The target was an EthD domain-containing protein from Helotiales.

Target sequence: MAPTTVTFLYPVVPVTSKPFNFEYYLATHMPWVQKSWSKFGLQKWEVMKLDPVGGYTTELIMHWESLEAFRKALEEDSVDIMADIPNFSTVSPVQIWGDVVGGN

Starting nanobody, numbered sequentially along the chain: QVQLQESGGGLVQAGGSLRLSCAASGSTLKTMANGWYRQAPGKEREQVAGIAILGETAYADSVKGRFTISRDNDTVYLQMNSLKPEDTAVYYCAADPFLGLISREDYKYWGQGTQVTVSS

Computed backbone of the complex, before any changes:
Amino acid sequence: MAPTTVTFLYPVVPVTSKPFNFEYYLATHMPWVQKSWSKFGLQKWEVMKLDPVGGYTTELIMHWESLEAFRKALEEDSVDIMADIPNFSTVSPVQIWGDVVGGN
Amino acid sequence: QVQLQESGGGLVQAGGSLRLSCAASGSTLKTMANGWYRQAPGKEREQVAGIAILGETAYADSVKGRFTISRDNDTVYLQMNSLKPEDTAVYYCAADPFLGLISREDYKYWGQGTQVTVSS
């Protein structure tokens, strides 16, 4: 099984909307995600504040043992985690993923 | 597990309206992405509308301005106005906790489908 990254990208929002709440995300949401999903094979995560010219403000990269491991976590332990999104974002993320085919 | 069941299909004259419903059991739809798909005989299944977990919507160009997707906790709706014979198809409801507005053929949960027939 190939190691897989899963990336969540949060789009820019109108200036009249609340910005992405990095403080809540890093202090509350991501520790919960790590606690809940480590048993399924989440190995590492990184959160980036992005230059918004690309259309996104926030990127989460997760490193998983495999895509199958991520899908199992979603099936078994995702309802409450996904329900938390309104506490830090006013927009839904875009998800992309792929097998790691190189690196150091 | 989530089970999805569509209802509200039937025969309607061109220019008419139908409202499709998709009821979920086993979990709630409010924490999932949802979509409506259709498949006409001899054609590939196509997404006509999607709604992301925070309520953003997207539509196929062929239905923009005529169809509206909406959702409550356990039911997704498709309001179809100004129907055309070209809208004749089996309509499917789909849901996935992973997908947003991006159209995918690999949604985890699918309904059985409901027939919509639009006569001239």

All structures and outcomes here were computed, and none was measured in an experiment.

## Round 1: T28K and T31Y

With T28K and T31Y in the binder's CDR1, predicted binding was about the same. Position 28 made no lasting contact as either residue. T31 lay against A83 on a target helix, and the larger tyrosine also reached target V79, while binder E56 lost its packing on target S92. The starting design remained the incumbent.

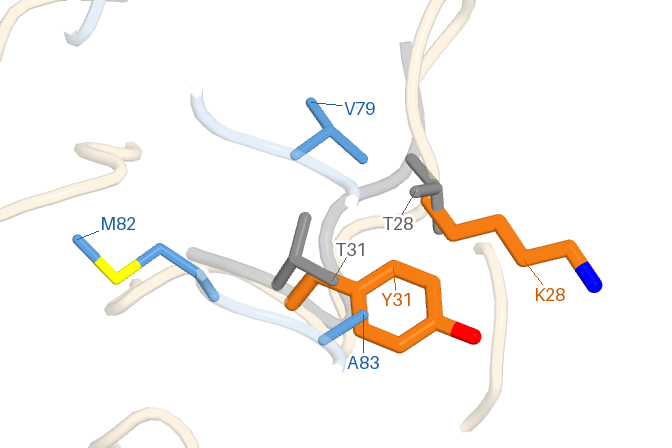
T31Y and T28K near target V79, M82 and A83, with old side chains gray, new ones orange and target residues blue. Dashes in these pictures mark polar contacts in a single prediction; the text goes by what most predictions agree on, which may be fewer bonds.

## Round 2: T31L and L54F

Pairing T31L with L54F gave a poorer predicted binder. In CDR2, L54 had nestled against target I85, P86, T90, V91 and S92, with a backbone hydrogen bond to S92. A rigid aromatic ring may have fitted that surface badly, but the variant had no reliable pose, and neither mutation could be blamed alone.

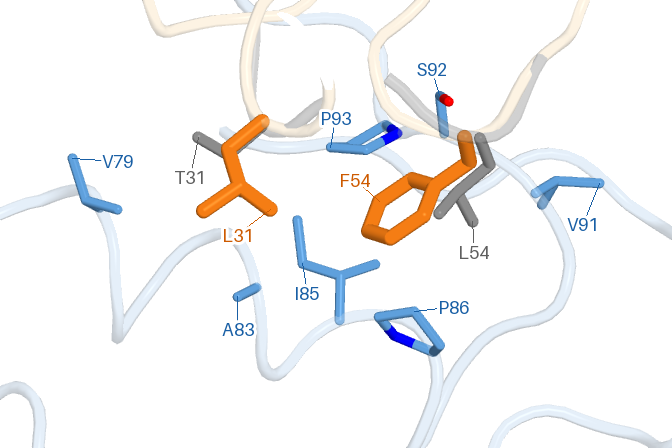
L54F and T31L laid onto the earlier pose, near target A83, I85, P86 and S92.

## Round 3: L54P and I102S

Predicted affinity fell sharply with L54P and I102S, and the model could not place the binder with confidence. I102, in CDR3, had no stable contact to lose. Proline was therefore the likelier culprit, since it shortens the side chain at position 54 and constrains a backbone that had been bonded to target S92.

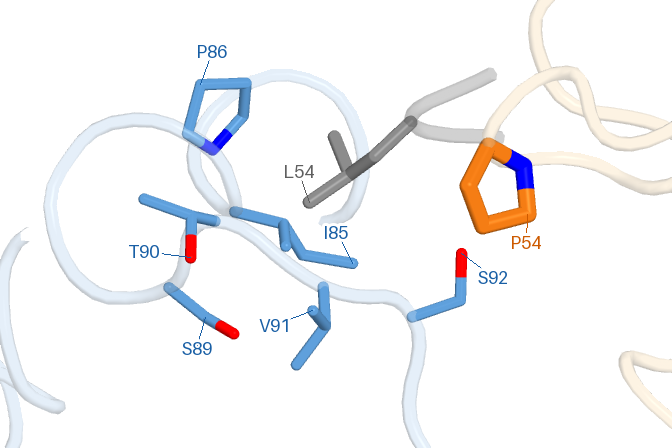
L54P beside target I85, P86, T90, V91 and S92.

## Round 4: L99R

The single CDR3 mutation L99R was predicted to bind worse. The leucine had only grazed Q95 and W97 on a target strand, and the arginine variant's pose was uncertain. A long, charged side chain may have been hard to accommodate there, so the leucine stayed.

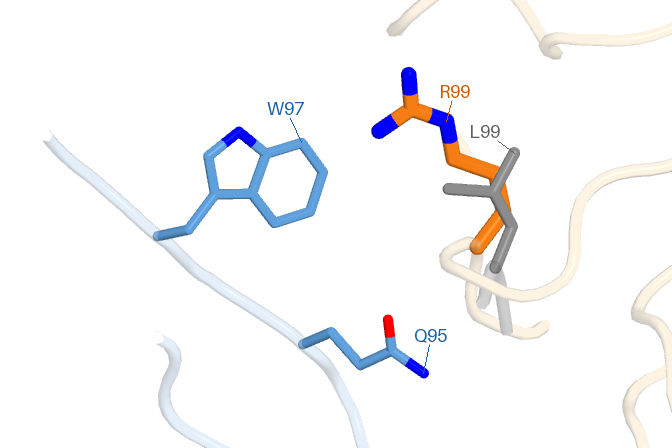
L99R near target Q95 and W97.

## Round 5: D96N and P97R

Computed binding went up with D96N and P97R, and this design became the incumbent. Binder position 96 had no steady contact before or after. R97 kept the proline's packing on target L74 and added a salt bridge to target E75, a sensible use of a long nonpolar stem with a positive tip. Binder L99 also settled against target Q95, and binder Y109 hydrogen-bonded to E75. Removing the aspartate's negative charge may have helped too.

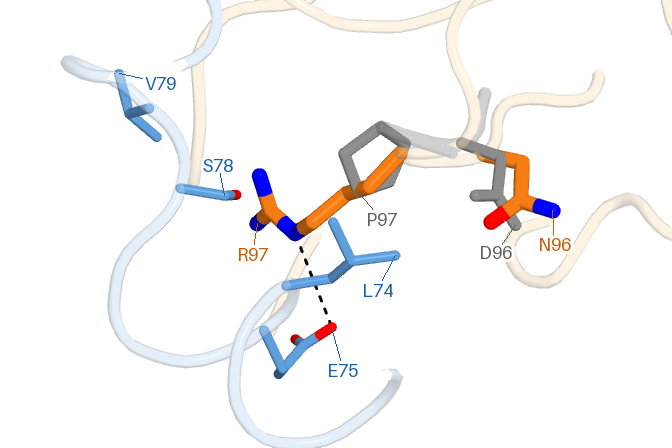
P97R and D96N near target L74, E75, S78 and V79.

## Round 6: T28N and G100L

T28N with G100L made predicted binding weaker. The asparagine lost T28's faint touch on target V79. In CDR3, G100 had merely brushed target Q95, whereas leucine rested on both Q95 and W97. The added packing did not explain the decline, though the loop may have needed glycine's flexibility.

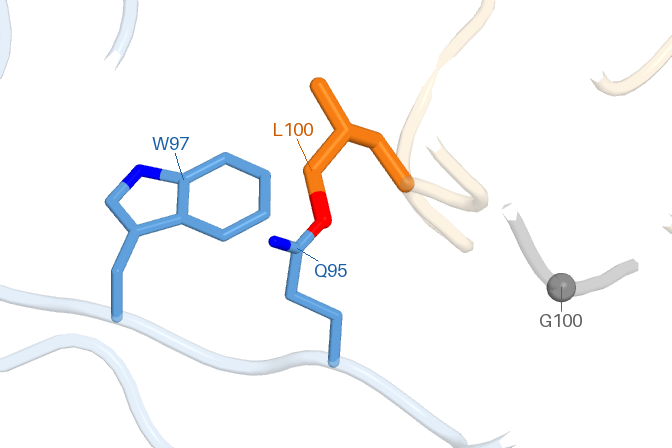
G100L by target Q95 and W97, with the old binder laid onto the new pose.

## Round 7: L54I and L99I

Two leucine-to-isoleucine mutations, L54I and L99I, produced a far poorer predicted binder. I54 retained all of the leucine's contacts. I99 kept a backbone hydrogen bond to target Q95 but no longer packed on P93 or Q95. Binder I53 also left target M82, while binder T31 gained V79. Branching next to the backbone may have spoiled the fit, even with size and hydrophobicity unchanged.

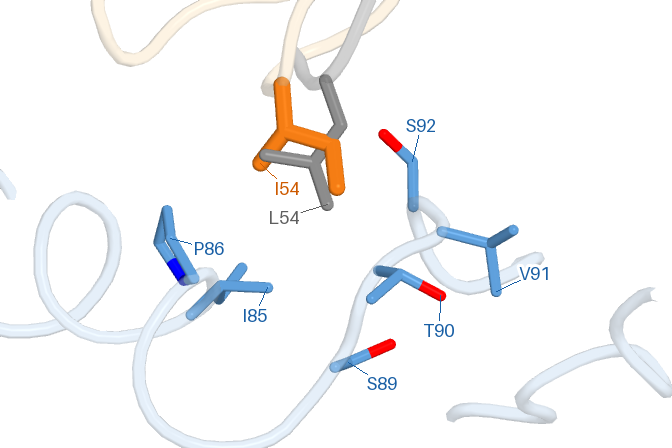
L54I beside target I85, P86, T90, V91 and S92.

## Round 8: E56N and D106K

E56N and D106K together sent computed binding far down, leaving no dependable pose. E56, in CDR2, had hydrogen-bonded to both the backbone and side chain of target S92, a reach the shorter asparagine might not match. D106, in CDR3, had lain against target W97, and lysine reversed its charge. Either mutation could have been responsible.

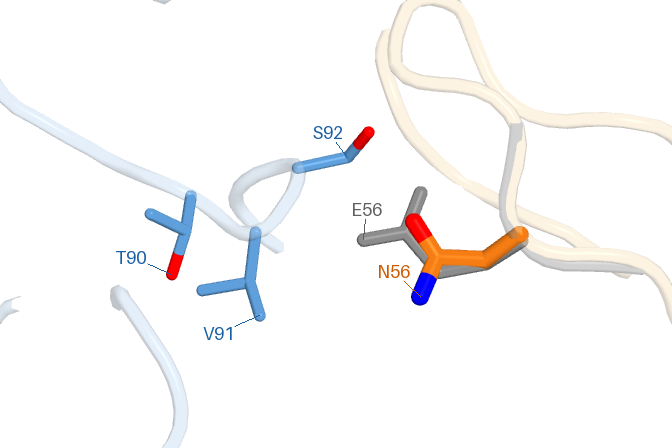
E56N laid onto the earlier pose, near target T90, V91 and S92.

## Round 9: I53M and Y107F

The combination of I53M and Y107F was predicted to bind better and took over as the incumbent. In CDR2, I53 had packed on target M82 and S92. The more flexible methionine lay against I85 instead and made a backbone hydrogen bond to S92, although binder L54 lost target P86. Position 107, in CDR3, had no regular contact either way, so the contacts pointed toward position 53 without proving its role.

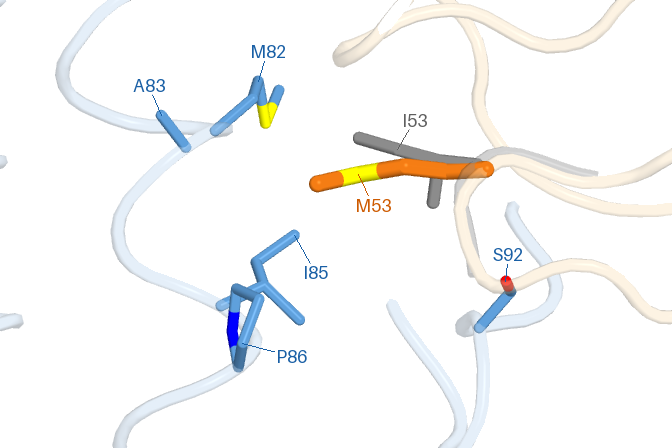
I53M among target M82, I85, P86 and S92.

## Round 10: K108Y

Predicted affinity rose with K108Y alone, which was carried forward. This CDR3 lysine had formed a salt bridge with target E75, yet the tyrosine held no steady contact, and binder R97 lost its own bridge to E75. The benefit seemed to come from a rearranged loop: binder F107 now packed on L67 and R71 of the target helix, and binder R104 replaced D106 against target W97.

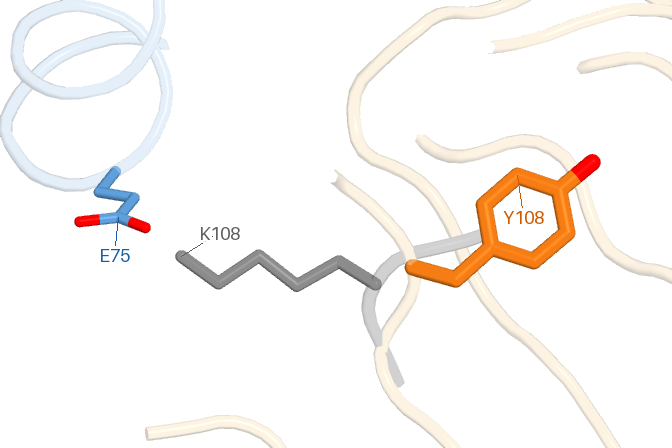
K108Y near target E75.

## Round 11: T31I and Y109V

With T31I and Y109V, predicted binding was much weaker. T31 had by now been sitting on target M82 and A83, and isoleucine traded M82 for V79. At the end of CDR3, valine lost the tyrosine's light touch on target E75. Binder F107 gained target L74, while binder L99 shifted its packing from target Q95 to I85, possibly loosening the hold on the strand.

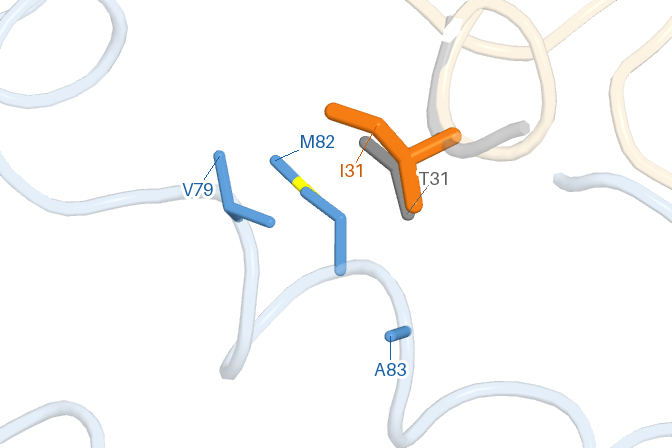
T31I near target V79, M82 and A83.

## Round 12: T31F and R104Q

T31F plus R104Q was predicted to bind far worse. F31 also exchanged target M82 for V79, while Q104 preserved the arginine's packing on target W97. Binder G100 gained a backbone hydrogen bond with target P93, and binder F107 reached F70 and L74, but binder L99 again stopped packing on Q95. That recurring loss may have mattered, as may the missing positive charge.

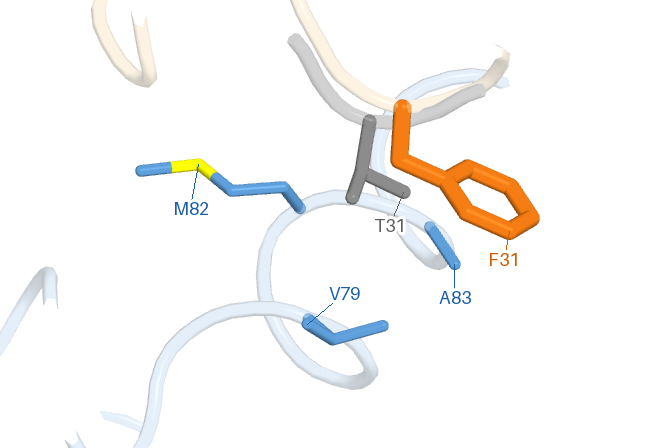
T31F near target V79, M82 and A83.

## Round 13: M53I and R97P

Restoring two starting residues through M53I and R97P lowered predicted affinity steeply. The isoleucine only skimmed target M82, I85 and S92, without methionine's backbone hydrogen bond. Proline packed on target L74 just as arginine had, but brought a stiffer backbone and no positive charge near E75. The two effects could not be separated here.

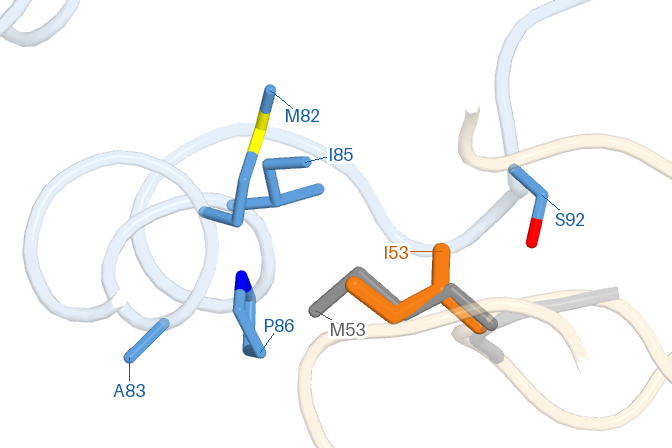
M53I among target M82, I85, P86 and S92.

## Round 14: L54T and D106T

L54T with D106T was a much poorer predicted binder, and its placement was unresolved. Threonine offered less nonpolar surface than L54 had laid on target T90, V91 and S92. At position 106, it removed the charge behind a salt bridge that the incumbent made with target R71. Both were plausible costs.

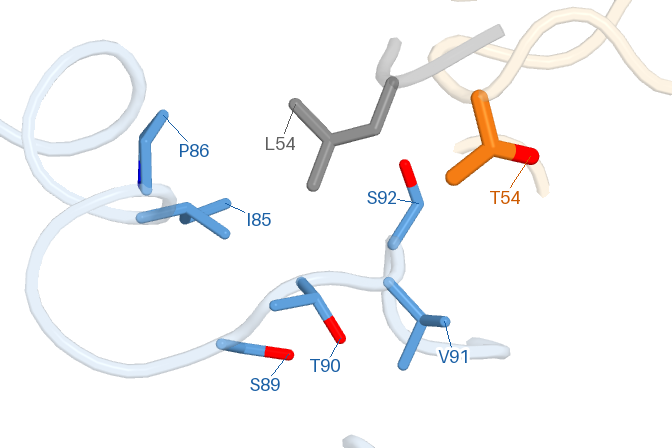
L54T beside target T90, V91 and S92.

## Round 15: S27W

Computed binding went down with S27W in CDR1. The serine had scarcely reached target V79, and tryptophan packed against it, but binder L99 lost its packing on target Q95. A bulky addition on the helix apparently came at the expense of the strand contact.

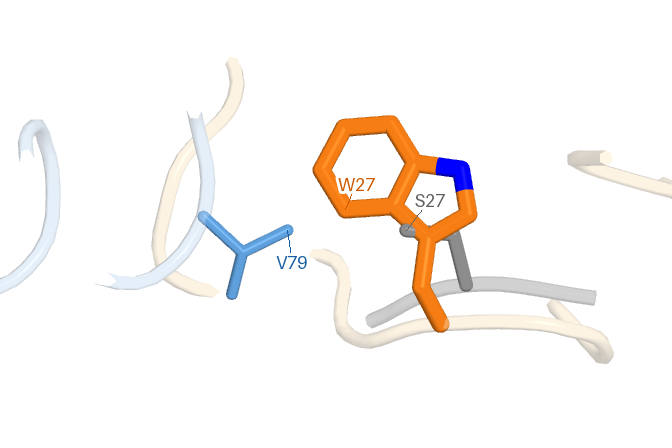
S27W next to target V79.

## Round 16: A52Q and M53I

Predicted binding was stronger with A52Q and M53I in CDR2, making this the incumbent. Glutamine packed on target S92, which alanine had hardly reached. I53 gave up methionine's backbone hydrogen bond but sat firmly on M82, I85 and S92, and binder L54 recovered I85 and P86. In CDR3, F98 traded target L74 for I96, L99 left P93, and G100 lost its hydrogen bond to Q95. Since M53I had also appeared in the decline of round 13, its value seemed to depend on the accompanying residues.

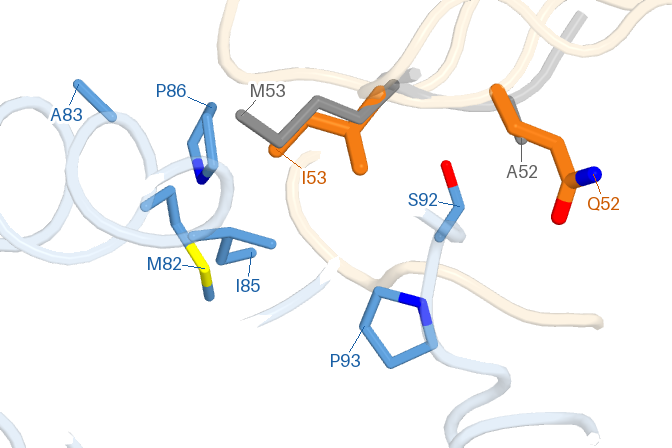
M53I and A52Q near target M82, I85, P86 and S92.

## Round 17: D106G

D106G on its own caused a large fall in predicted affinity. Despite lying near the like-charged target E68, the aspartate had packed on target R71 and formed a salt bridge with it. Glycine kept only a glancing contact. Binder R97 regained its bridge to target E75 and F98 moved from I96 back to L74, but binder T31 lost M82 and L99 lost its backbone-to-backbone bond with Q95. The aspartate probably helped hold the whole loop in position.

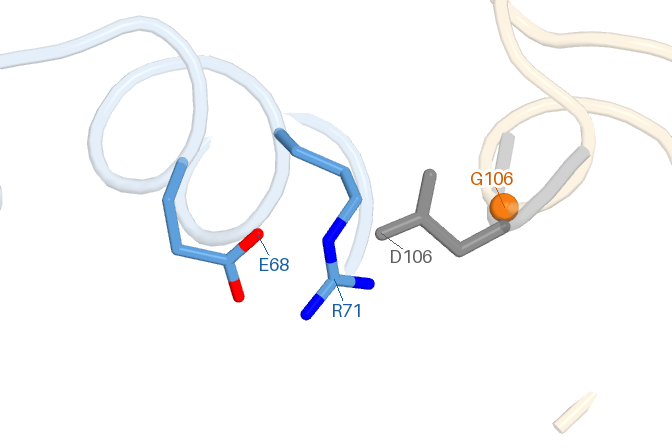
D106G near target E68 and R71.

## Round 18: I102V and D106Q

I102V and D106Q together were predicted to bind much worse. The shorter valine lost I102's packing on target W97, and neutral glutamine made no lasting contact in place of the bridge to R71. Binder F98 again swapped target I96 for L74, L99 lost the same backbone bond, and F107 left L74. The resemblance to the glycine variant suggested that the aspartate's charge mattered.

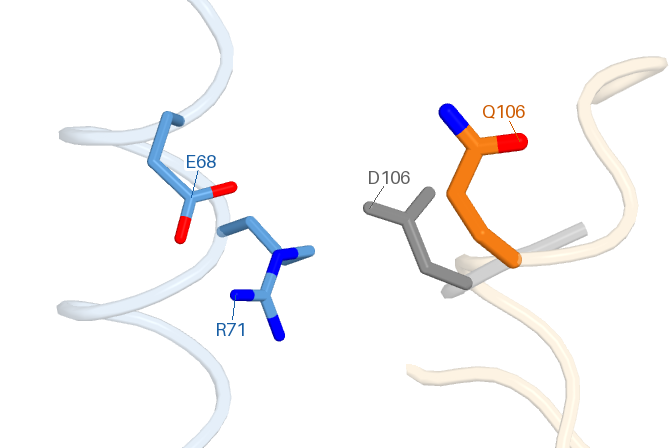
D106Q near target E68 and R71.

## The final design

The round 16 design was the best overall, with a confidently modelled interface and far stronger predicted binding than the start. It carried A52Q, D96N, P97R, Y107F and K108Y, with position 53 back at isoleucine.

Final sequence: QVQLQESGGGLVQAGGSLRLSCAASGSTLKTMANGWYRQAPGKEREQVAGIQILGETAYADSVKGRFTISRDNDTVYLQMNSLKPEDTAVYYCAANRFLGLISREDFYYWGQGTQVTVSS

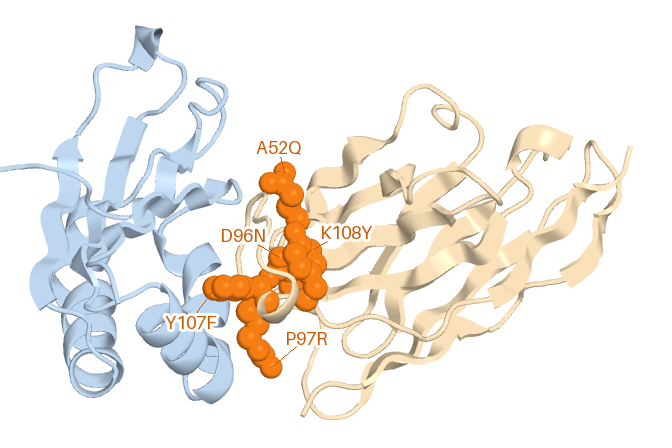
The final complex, with the target pale blue, the binder pale orange and side chains that differ from the start as orange spheres.

## What this target wanted

The predictions favored a CDR2 that covered the target from M82 to S92, with nonpolar I53 and L54 for packing, Q52 against S92, and E56 hydrogen-bonding to it. In CDR3, they favored aromatic F98 on target F70 and the Q95 to W97 strand, L99 packing and bonding at Q95, and I102 on W97. Along the target helix, binder R97 lay on L74, aromatic F107 covered L67, R71 and L74, and complementary charges paired binder D106 with R71 and binder R104 with E68. At position 108, tyrosine was preferred to lysine even at the cost of a salt bridge.

The clearest things to avoid, judging by single mutations, were glycine at binder position 106, arginine at 99 and tryptophan at 27. Every replacement of L54 accompanied weaker predicted binding, and larger residues at 31 never came with a gain, although those were all tested in pairs. Overall, the predictions favored preserving the fit at target S92, Q95 and R71 over adding bulk at the edges.